The target is protein lev-9-like isoform X1 from Dysidea avara: MPSKPPPCKPITCRPFEPIANGRIEVTGLMYASVAHFTCDPGYYITGSAVRSCDTDGEWNGIEGVCKQLCDERQNIPNAVVTIKP

The starting design is an 81-residue minibinder: SPDEREARRLLREIERIYERMARELRRKGRERDLRMARFVFEQYKRKIERAMKRSPREALELARRYKFEMELLYEEFLGNQ

Co-folded model of the target and the binder:
């Protein structure tokens, strides 16, 4: 007896939380949607700046945070933050 | 224009889906999911409104797509109540 095929469900990826000290722009949540990560001035992204929703329902690339390039109040010996351009 | 009127109608529907989802997520104490849902809704609203300034037809197409995606998000977060 033929069984009814299961309904197709679009491939979707989990939404992002807002990122501190930055912005995430997404084109959507379905397969092939793109997420762009942009950090506020003075911060840089530690993971992928662009991630895509892949066939496994996961965003590709590496999760990151916006990390401060330089803390002007950090004049502490023993800990020097490498400044990036 | 008829496209603008329909796009705005769909945007209101998207907002209603979001508000229902947000109330339920808040009631259930799911603050992380609530932040995610709010972030999605605010982006979709902004993109539809921005498209409206360029082309009501483009805004309508986005509103249809984003309503569908909001329905999928609702089902993902709350569909197994």
């Amino acid at each position: 007896m033929p069984s009814k095929p299961p309904p197709c469900k679009p491939i979707t990826c989990r939404p992002f939380e807002p990122i501190a000290n930055g912005r995430i722009e997404v084109t959507g949540l379905m397969y092939a949607s793109v997420a762009h990560f942009t950090c506020d001035p003075g911060y840089y992204i530690t993971g992928s700046a662009v991630r895509s929703c892949d066939t496994d329902g996961e965003w590709n690339g590496i999760e990151g945070v916006c990390k401060q390039l330089c803390d002007e109040r950090q004049n502490i010996p023993n800990a020097v933050v490498t400044i990036k351009p | 224009s008829p496209d603008e009127r329909e796009a705005r109608r769909l945007l209101r529907e998207i907002e209603r889906i979001y508000e229902r989802m947000a109330r339920e997520l808040r009631r259930k104490g799911r603050e992380r999911d609530l932040r995610m849902a709010r972030f999605v809704f605010e982006q979709y609203k902004r993109k539809i409104e921005r498209a409206m300034k360029r082309s009501p037809r483009e805004a309508l197409e986005l509103a249809r797509r984003y309503k569908f995606e909001m329905e999928l998000l609702y089902e993902e977060f709350l569909g197994n109540q």

The site spans a proline-rich target loop (Pro10 to Pro18), a short strand and a second loop (Thr27 to Met30). It combines nonpolar side chains and exposed backbone with charged residues such as Arg14, Glu17 and Glu25. Helices 2 and 3 of the binder lie across it. All structures and outcomes here come from computational prediction, and nothing has been measured in a laboratory.

## Variant 1: positions 36 and 68

The binder bearing p.Met36His and p.Phe68Tyr is predicted to fall far short of the starting design, which remains the running best. Originally, Met36 in helix 2 covers target Pro15, Phe16 and Glu17, while Phe68 in helix 3 meets target Pro10 and Met30. The variant cannot be placed reliably. Added polarity may suit these largely nonpolar contacts poorly, though the two effects cannot be separated.

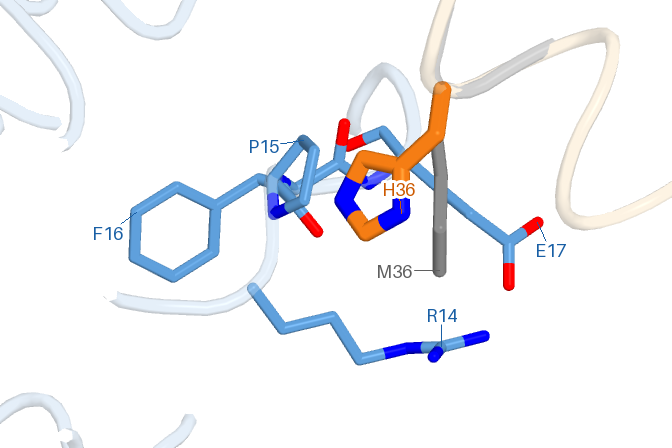
Close-up of p.Met36His laid onto the earlier design's pose, with the old side chain gray, the new one orange and target Arg14, Pro15, Phe16 and Glu17 blue. Throughout, dashed lines are the polar contacts of just the one model drawn; the text follows the consensus of the predictions, so the two can differ.

## Variant 2: position 47

Per the model, p.Lys47Asn probably enhances recognition of the target, and it is carried forward. This helix 2 position trades a salt bridge with target Glu25 for a hydrogen bond to the backbone of target Val26. A short amide may fit the strand better than a long, flexible lysine. Other contacts also shift, with binder Tyr66 settling against target Thr27.

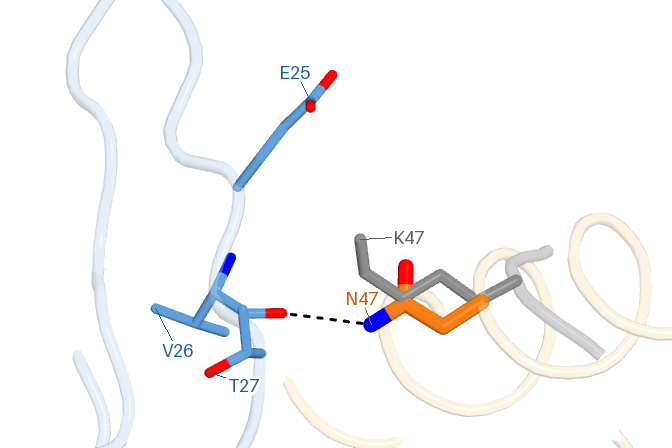
Mutation p.Lys47Asn beside target Glu25, Val26 and Thr27.

## Variant 3: positions 32 and 40

The variant with p.Arg32Glu and p.Val40Ile is modelled as about as effective as the running best and is not kept. In helix 2, Glu32 still touches target Glu17, but a salt bridge gives way to neighbouring negative charges. Ile40 retains valine's contacts with target Pro15 and Leu29. Either the bridge is dispensable here or the mutations offset each other.

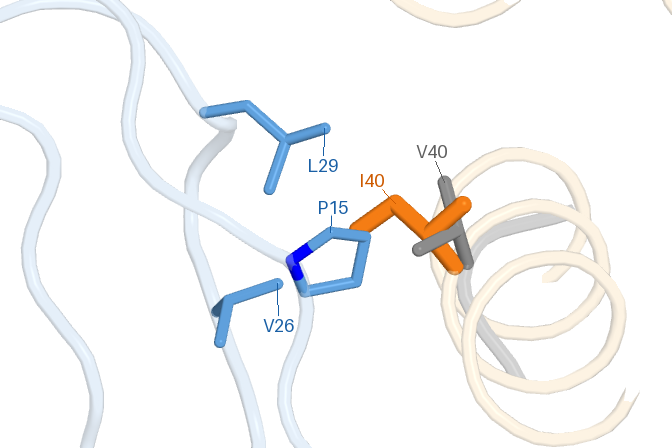
Mutation p.Val40Ile with target Pro15, Val26 and Leu29.

## Variant 4: position 66

With p.Tyr66Thr, the binder appears in the model to bind far less tightly, and the mutation is dropped. Tyr66 in helix 3 rests against target Thr27 and hydrogen-bonds to its backbone. Threonine keeps a hydroxyl but probably lacks the reach to do either, and no dependable binding arrangement emerges.

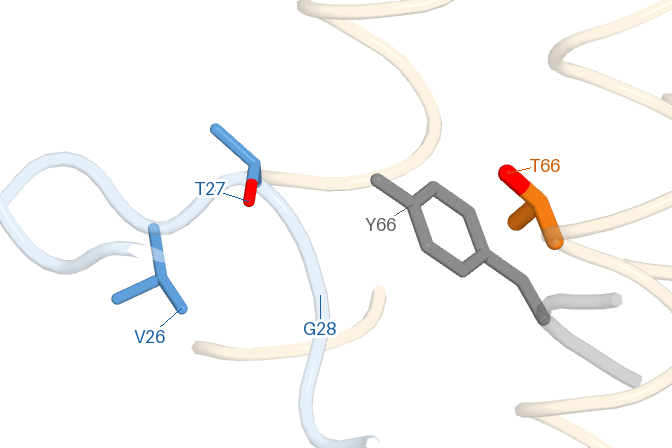
Mutation p.Tyr66Thr near target Val26, Thr27 and Gly28.

## Variant 5: positions 68 and 77

With p.Phe68Lys and p.Phe77Tyr installed in helix 3, the binder is expected to prove greatly inferior, so neither is retained. Phe68 lies against target Pro10 and Met30, whereas Phe77 only grazes target Pro15. The variant's placement is uncertain. Both variants that make position 68 more polar fare badly, suggesting a nonpolar preference, although each carries a second mutation.

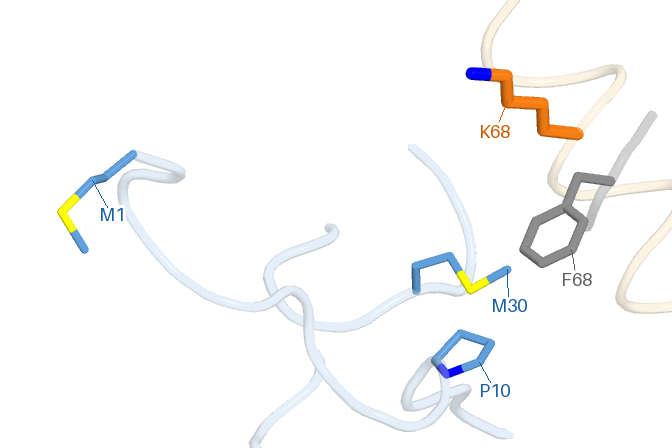
Mutation p.Phe68Lys with target Met1, Pro10 and Met30.

## Variant 6: positions 40 and 50

Owing to p.Val40Ala and p.Arg50Lys in helix 2, the modelled complex strengthens greatly, and this variant becomes the running best. Ala40 keeps target Pro15 but releases Leu29, and Lys50 loses arginine's marginal contact with target Glu25. Binder Tyr44 now reaches target Leu29, while binder Phe39 moves from target Pro18 to Pro15 and Val26. The smaller alanine may let these rings seat better, but neither mutation is tested alone.

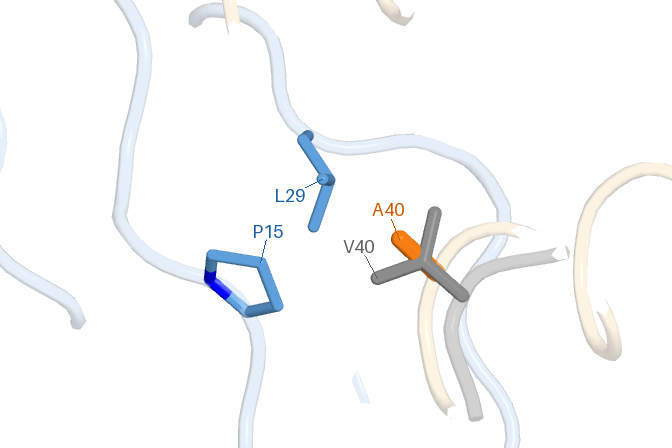
Mutation p.Val40Ala beside target Pro15 and Leu29.

## Variant 7: positions 46 and 76

The binder bearing p.Arg46Glu and p.Glu76Asp is predicted to outperform the running best, and both mutations are carried forward. Neither position holds a steady target contact just beforehand. Glu46 in helix 2 now forms a salt bridge with target Arg23, and Asp76 in helix 3 forms one with target Arg14. These pairings plausibly outweigh the like charges that now sit close together: binder Glu46 by target Glu25, and binder Lys50 by target Arg23.

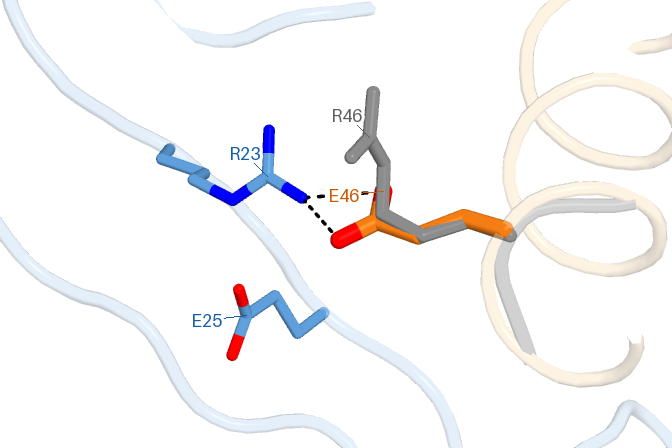
Mutation p.Arg46Glu with target Arg23 and Glu25.

## Variant 8: positions 39 and 77

Per the model, p.Phe39Arg with p.Phe77Asp probably impairs recognition severely, and the pair is discarded. Phe39 in helix 2 nestles among target Pro15, Phe16, Ile24 and Val26. Arginine instead touches target Pro18 and hydrogen-bonds to the Ile24 backbone, while Asp77 gives up the ring's contact with target Arg14. New polar contacts seem unable to replace the lost packing.

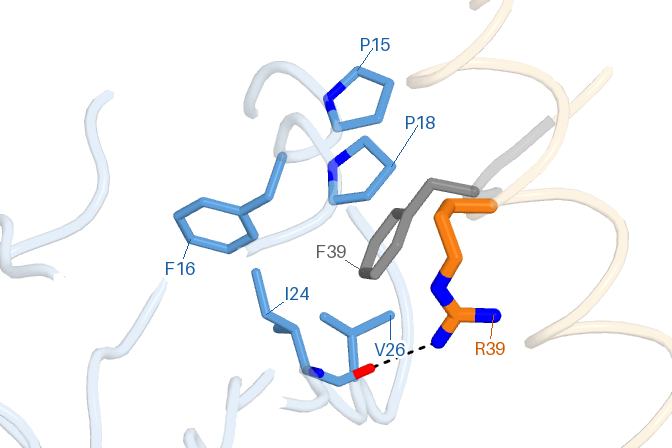
Mutation p.Phe39Arg with target Pro15, Phe16, Pro18, Ile24 and Val26.

## Variant 9: positions 43 and 77

The variant with p.Gln43Lys and p.Phe77Gln is computed to be a weaker binder than the running best and is set aside. Gln43 in helix 2 lies along target Glu25 and Val26, hydrogen-bonding to the latter's backbone. Lysine moves that bond to target Ile24 and leaves Glu25, and Gln77 does not hold target Arg14. Either change could account for the decline.

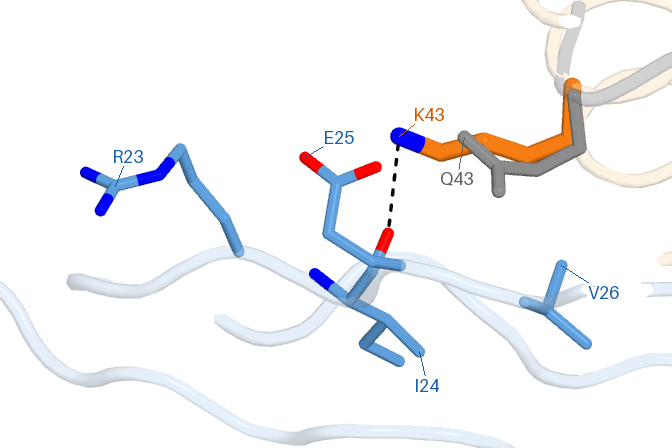
Mutation p.Gln43Lys alongside target Arg23 to Val26.

## Variant 10: positions 32 and 35

With p.Arg32Tyr and p.Arg35Thr, predicted binding is much less tight, so the running best stands. Both helix 2 arginines form salt bridges with target Glu17. Tyr32 merely leans on that glutamate, and Thr35 meets target Pro18. Since variant 3 tolerates losing the Arg32 bridge, the cost may lie in losing Arg35 or both charges together.

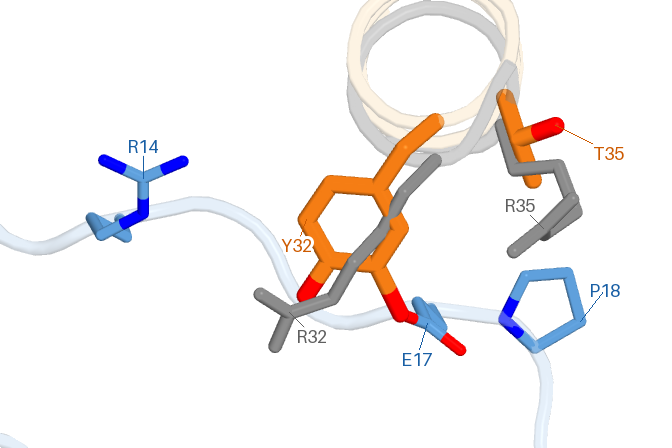
Mutations p.Arg32Tyr and p.Arg35Thr near target Arg14, Glu17 and Pro18.

## Variant 11: positions 72 and 73

With p.Leu72Ile and p.Leu73Val installed, the binder is expected to prove far inferior, and both leucines stay. Ile72 keeps target Pro10 and adds Lys9 and Thr12, while Val73 keeps target Pro15, so these contacts do not explain the result. Beta-branched residues may suit helix 3 less well, and binder Phe39 also slips away from target Pro15 and Val26.

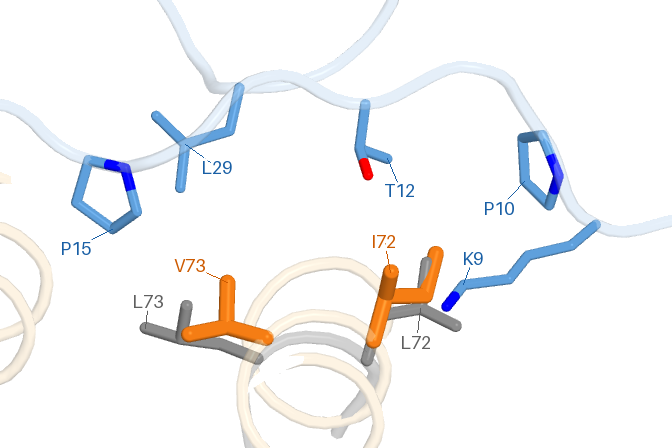
Mutations p.Leu72Ile and p.Leu73Val with target Lys9, Pro10, Thr12, Pro15 and Leu29.

## Variant 12: position 39

Under p.Phe39Met, the modelled complex stays about as strong as before, and the mutation is not adopted. Methionine keeps target Ile24 and exchanges Pro15, Phe16 and Val26 for Glu17 and Pro18. A large, flexible nonpolar side chain can apparently stand in for the ring.

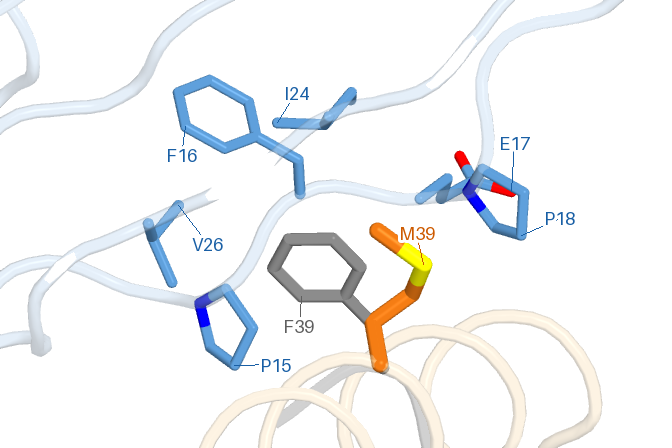
Mutation p.Phe39Met with target Pro15 to Pro18, Ile24 and Val26.

## Variant 13: positions 36 and 47

The binder bearing p.Met36Leu and p.Asn47Leu is predicted to underperform the running best and is not kept. Leu36 retains target Pro15 and Glu17 but swaps Arg14 for Phe16. Leu47 touches target Thr27, yet its side chain cannot hydrogen-bond to the Val26 backbone. That lost bond is a plausible cost, as is the altered shape at position 36.

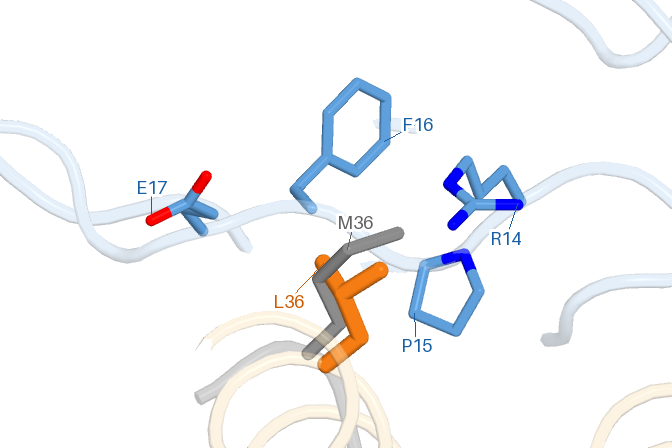
Mutation p.Met36Leu beside target Arg14 to Glu17.

## Variant 14: position 36

Per the model, p.Met36Phe probably impairs recognition sharply, so methionine stays. The ring keeps methionine's contacts with target Arg14, Pro15 and Glu17 and adds Phe16, leaving no obvious loss to blame. Alongside the histidine and leucine variants, this suggests that the target loop prefers a slender, flexible side chain.

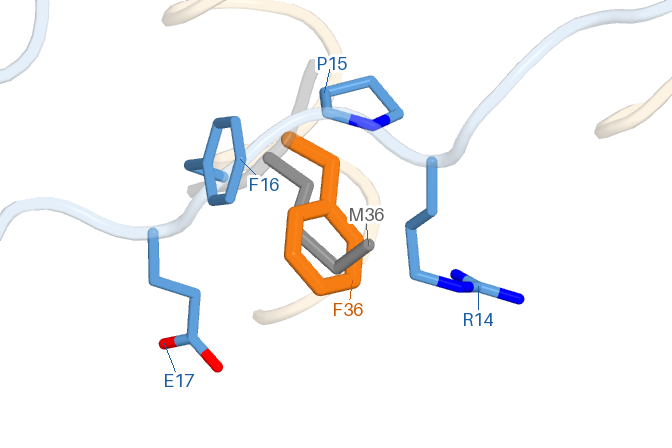
Mutation p.Met36Phe beside target Arg14 to Glu17.

## Variant 15: position 77

As a variant of the running best, p.Phe77His is computed to be a much weaker binder and is dropped. Phe77 lies against target Arg14, whereas histidine finds no lasting contact. The larger, less polar phenyl ring may offer arginine a better surface. This single mutation also suggests that replacing Phe77 could contribute to the earlier paired losses.

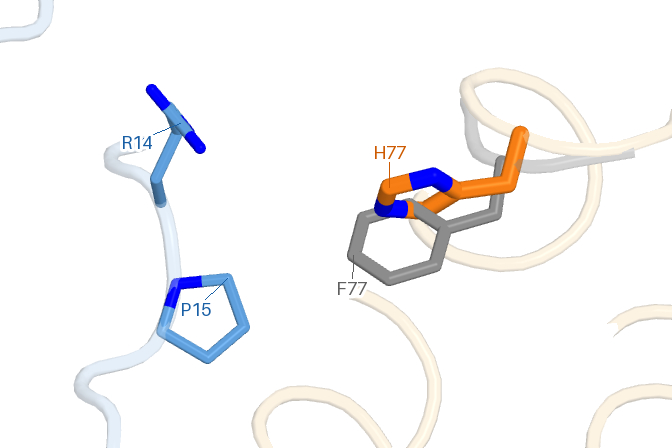
Mutation p.Phe77His near target Arg14 and Pro15.

## Variant 16: positions 39 and 76

With p.Phe39Lys and p.Asp76Ile, the binder is predicted to bind far less tightly, and neither mutation is retained. The model finds no trustworthy placement. Lysine introduces charge where Phe39 meets the target's nonpolar patch, and isoleucine cannot reproduce the salt bridge from Asp76 to target Arg14. Both are plausible penalties.

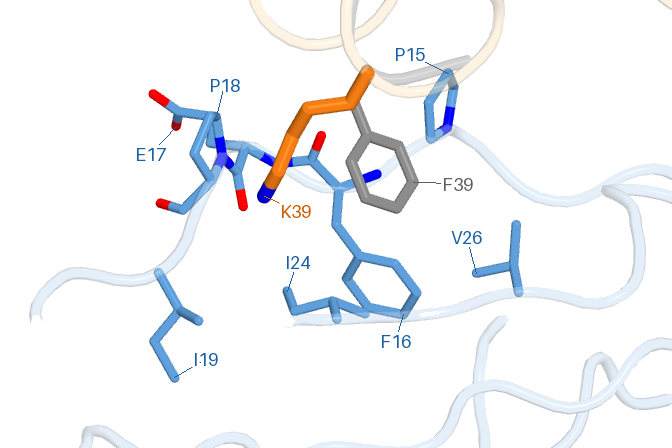
Mutation p.Phe39Lys laid onto the earlier design's pose, with target Pro15 to Ile19, Ile24 and Val26.

## Variant 17: positions 32 and 50

With p.Arg32Ala and p.Lys50Leu installed, the binder is expected to prove inferior, leaving the running best unchanged. Ala32 loses the salt bridge and only brushes target Glu17. Leu50 removes a positive charge near target Arg23 but makes no stable contact. Given variant 3, reduced packing against Glu17 seems a likelier cause than lost charge alone, though Leu50 may also contribute.

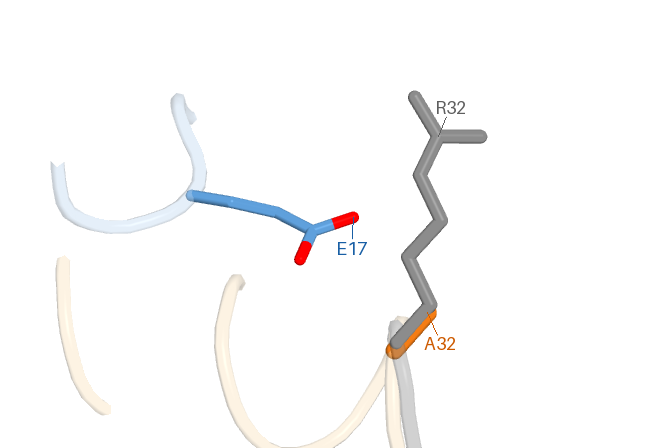
Mutation p.Arg32Ala beside target Glu17.

## Variant 18: position 44

Owing to p.Tyr44Gly, the modelled complex weakens greatly, and tyrosine is retained. Glycine removes the contact with target Leu29 and may loosen helix 2. The effect appears to spread, as binder Phe39 leaves target Pro15 and binder Tyr66 no longer rests against target Thr27.

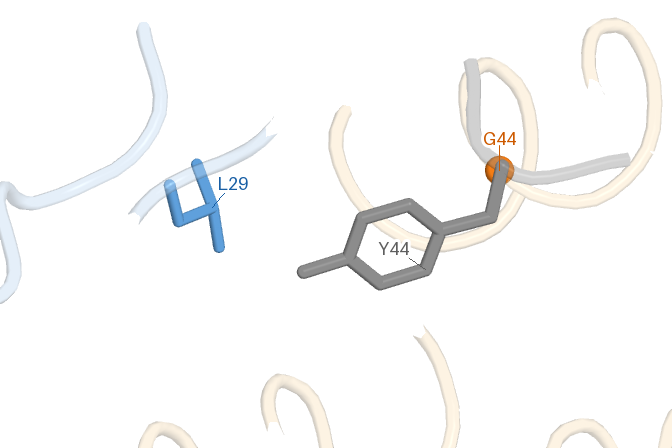
Mutation p.Tyr44Gly near target Leu29.

## Variant 19: positions 43 and 47

The binder bearing p.Gln43Asn and p.Asn47Leu is predicted to perform far below the running best and is discarded. Asn43 keeps the backbone hydrogen bond to target Val26 but no longer reaches Glu25. Leu47 again trades its position's bond to Val26 for contact with target Thr27. Together they probably loosen the hold on the strand.

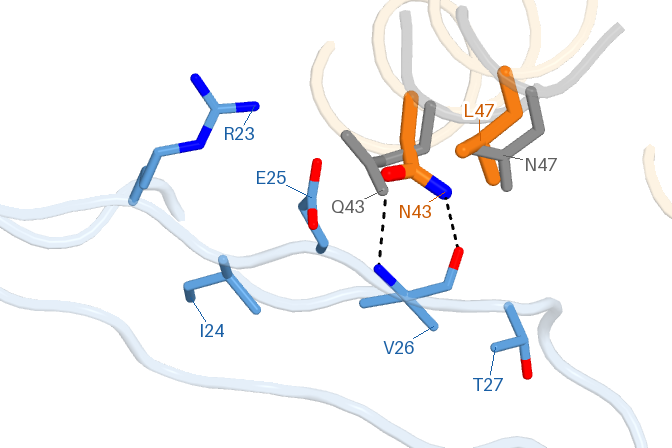
Mutations p.Gln43Asn and p.Asn47Leu alongside target Arg23 to Thr27.

## The overall best design

Variant 7 is the overall best, with a confidently modelled interface and predicted binding far better than that of the starting design. It carries p.Val40Ala, p.Arg46Glu, p.Lys47Asn, p.Arg50Lys and p.Glu76Asp.

Its sequence is: SPDEREARRLLREIERIYERMARELRRKGRERDLRMARFAFEQYKENIEKAMKRSPREALELARRYKFEMELLYEDFLGNQ

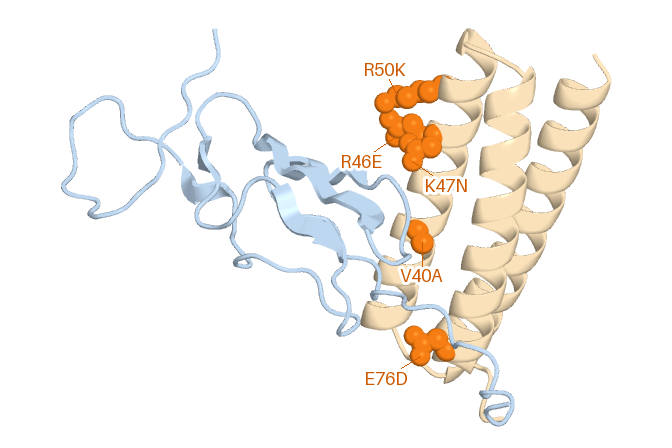
The whole final complex, with the target pale blue, the binder pale orange and side chains that differ from the start shown as orange spheres.

The predictions favor a closely fitted nonpolar centre around target Pro15. On binder helix 2, that means flexible methionine at 36, phenylalanine or methionine at 39, and tyrosine at 44 against target Leu29. Small alanine at 40 is favored in combination with Lys50. On helix 3, the preferred set has Phe68 and Leu72 over target Pro10, Leu73 on Pro15, and Phe77 against Arg14.

Around this centre, the predictions favor hydrogen bonds to exposed target backbone, from binder Gln43 and Asn47 to Val26 and from binder Tyr66 to Thr27. Complementary charges complete the rim: binder Arg32 and Arg35 face target Glu17, while binder Glu46 and Asp76, introduced together, pair with target Arg23 and Arg14.

The clearest changes to avoid, each tested alone, are phenylalanine at binder position 36, glycine at 44, threonine at 66 and histidine at 77. Paired mutations also argue against charge at 39 or 68, leucine at 47, beta-branched residues at 72 and 73 together, and removing both arginines that face target Glu17. In these predictions, side-chain shape and chemical fit matter more than simply touching more of the target.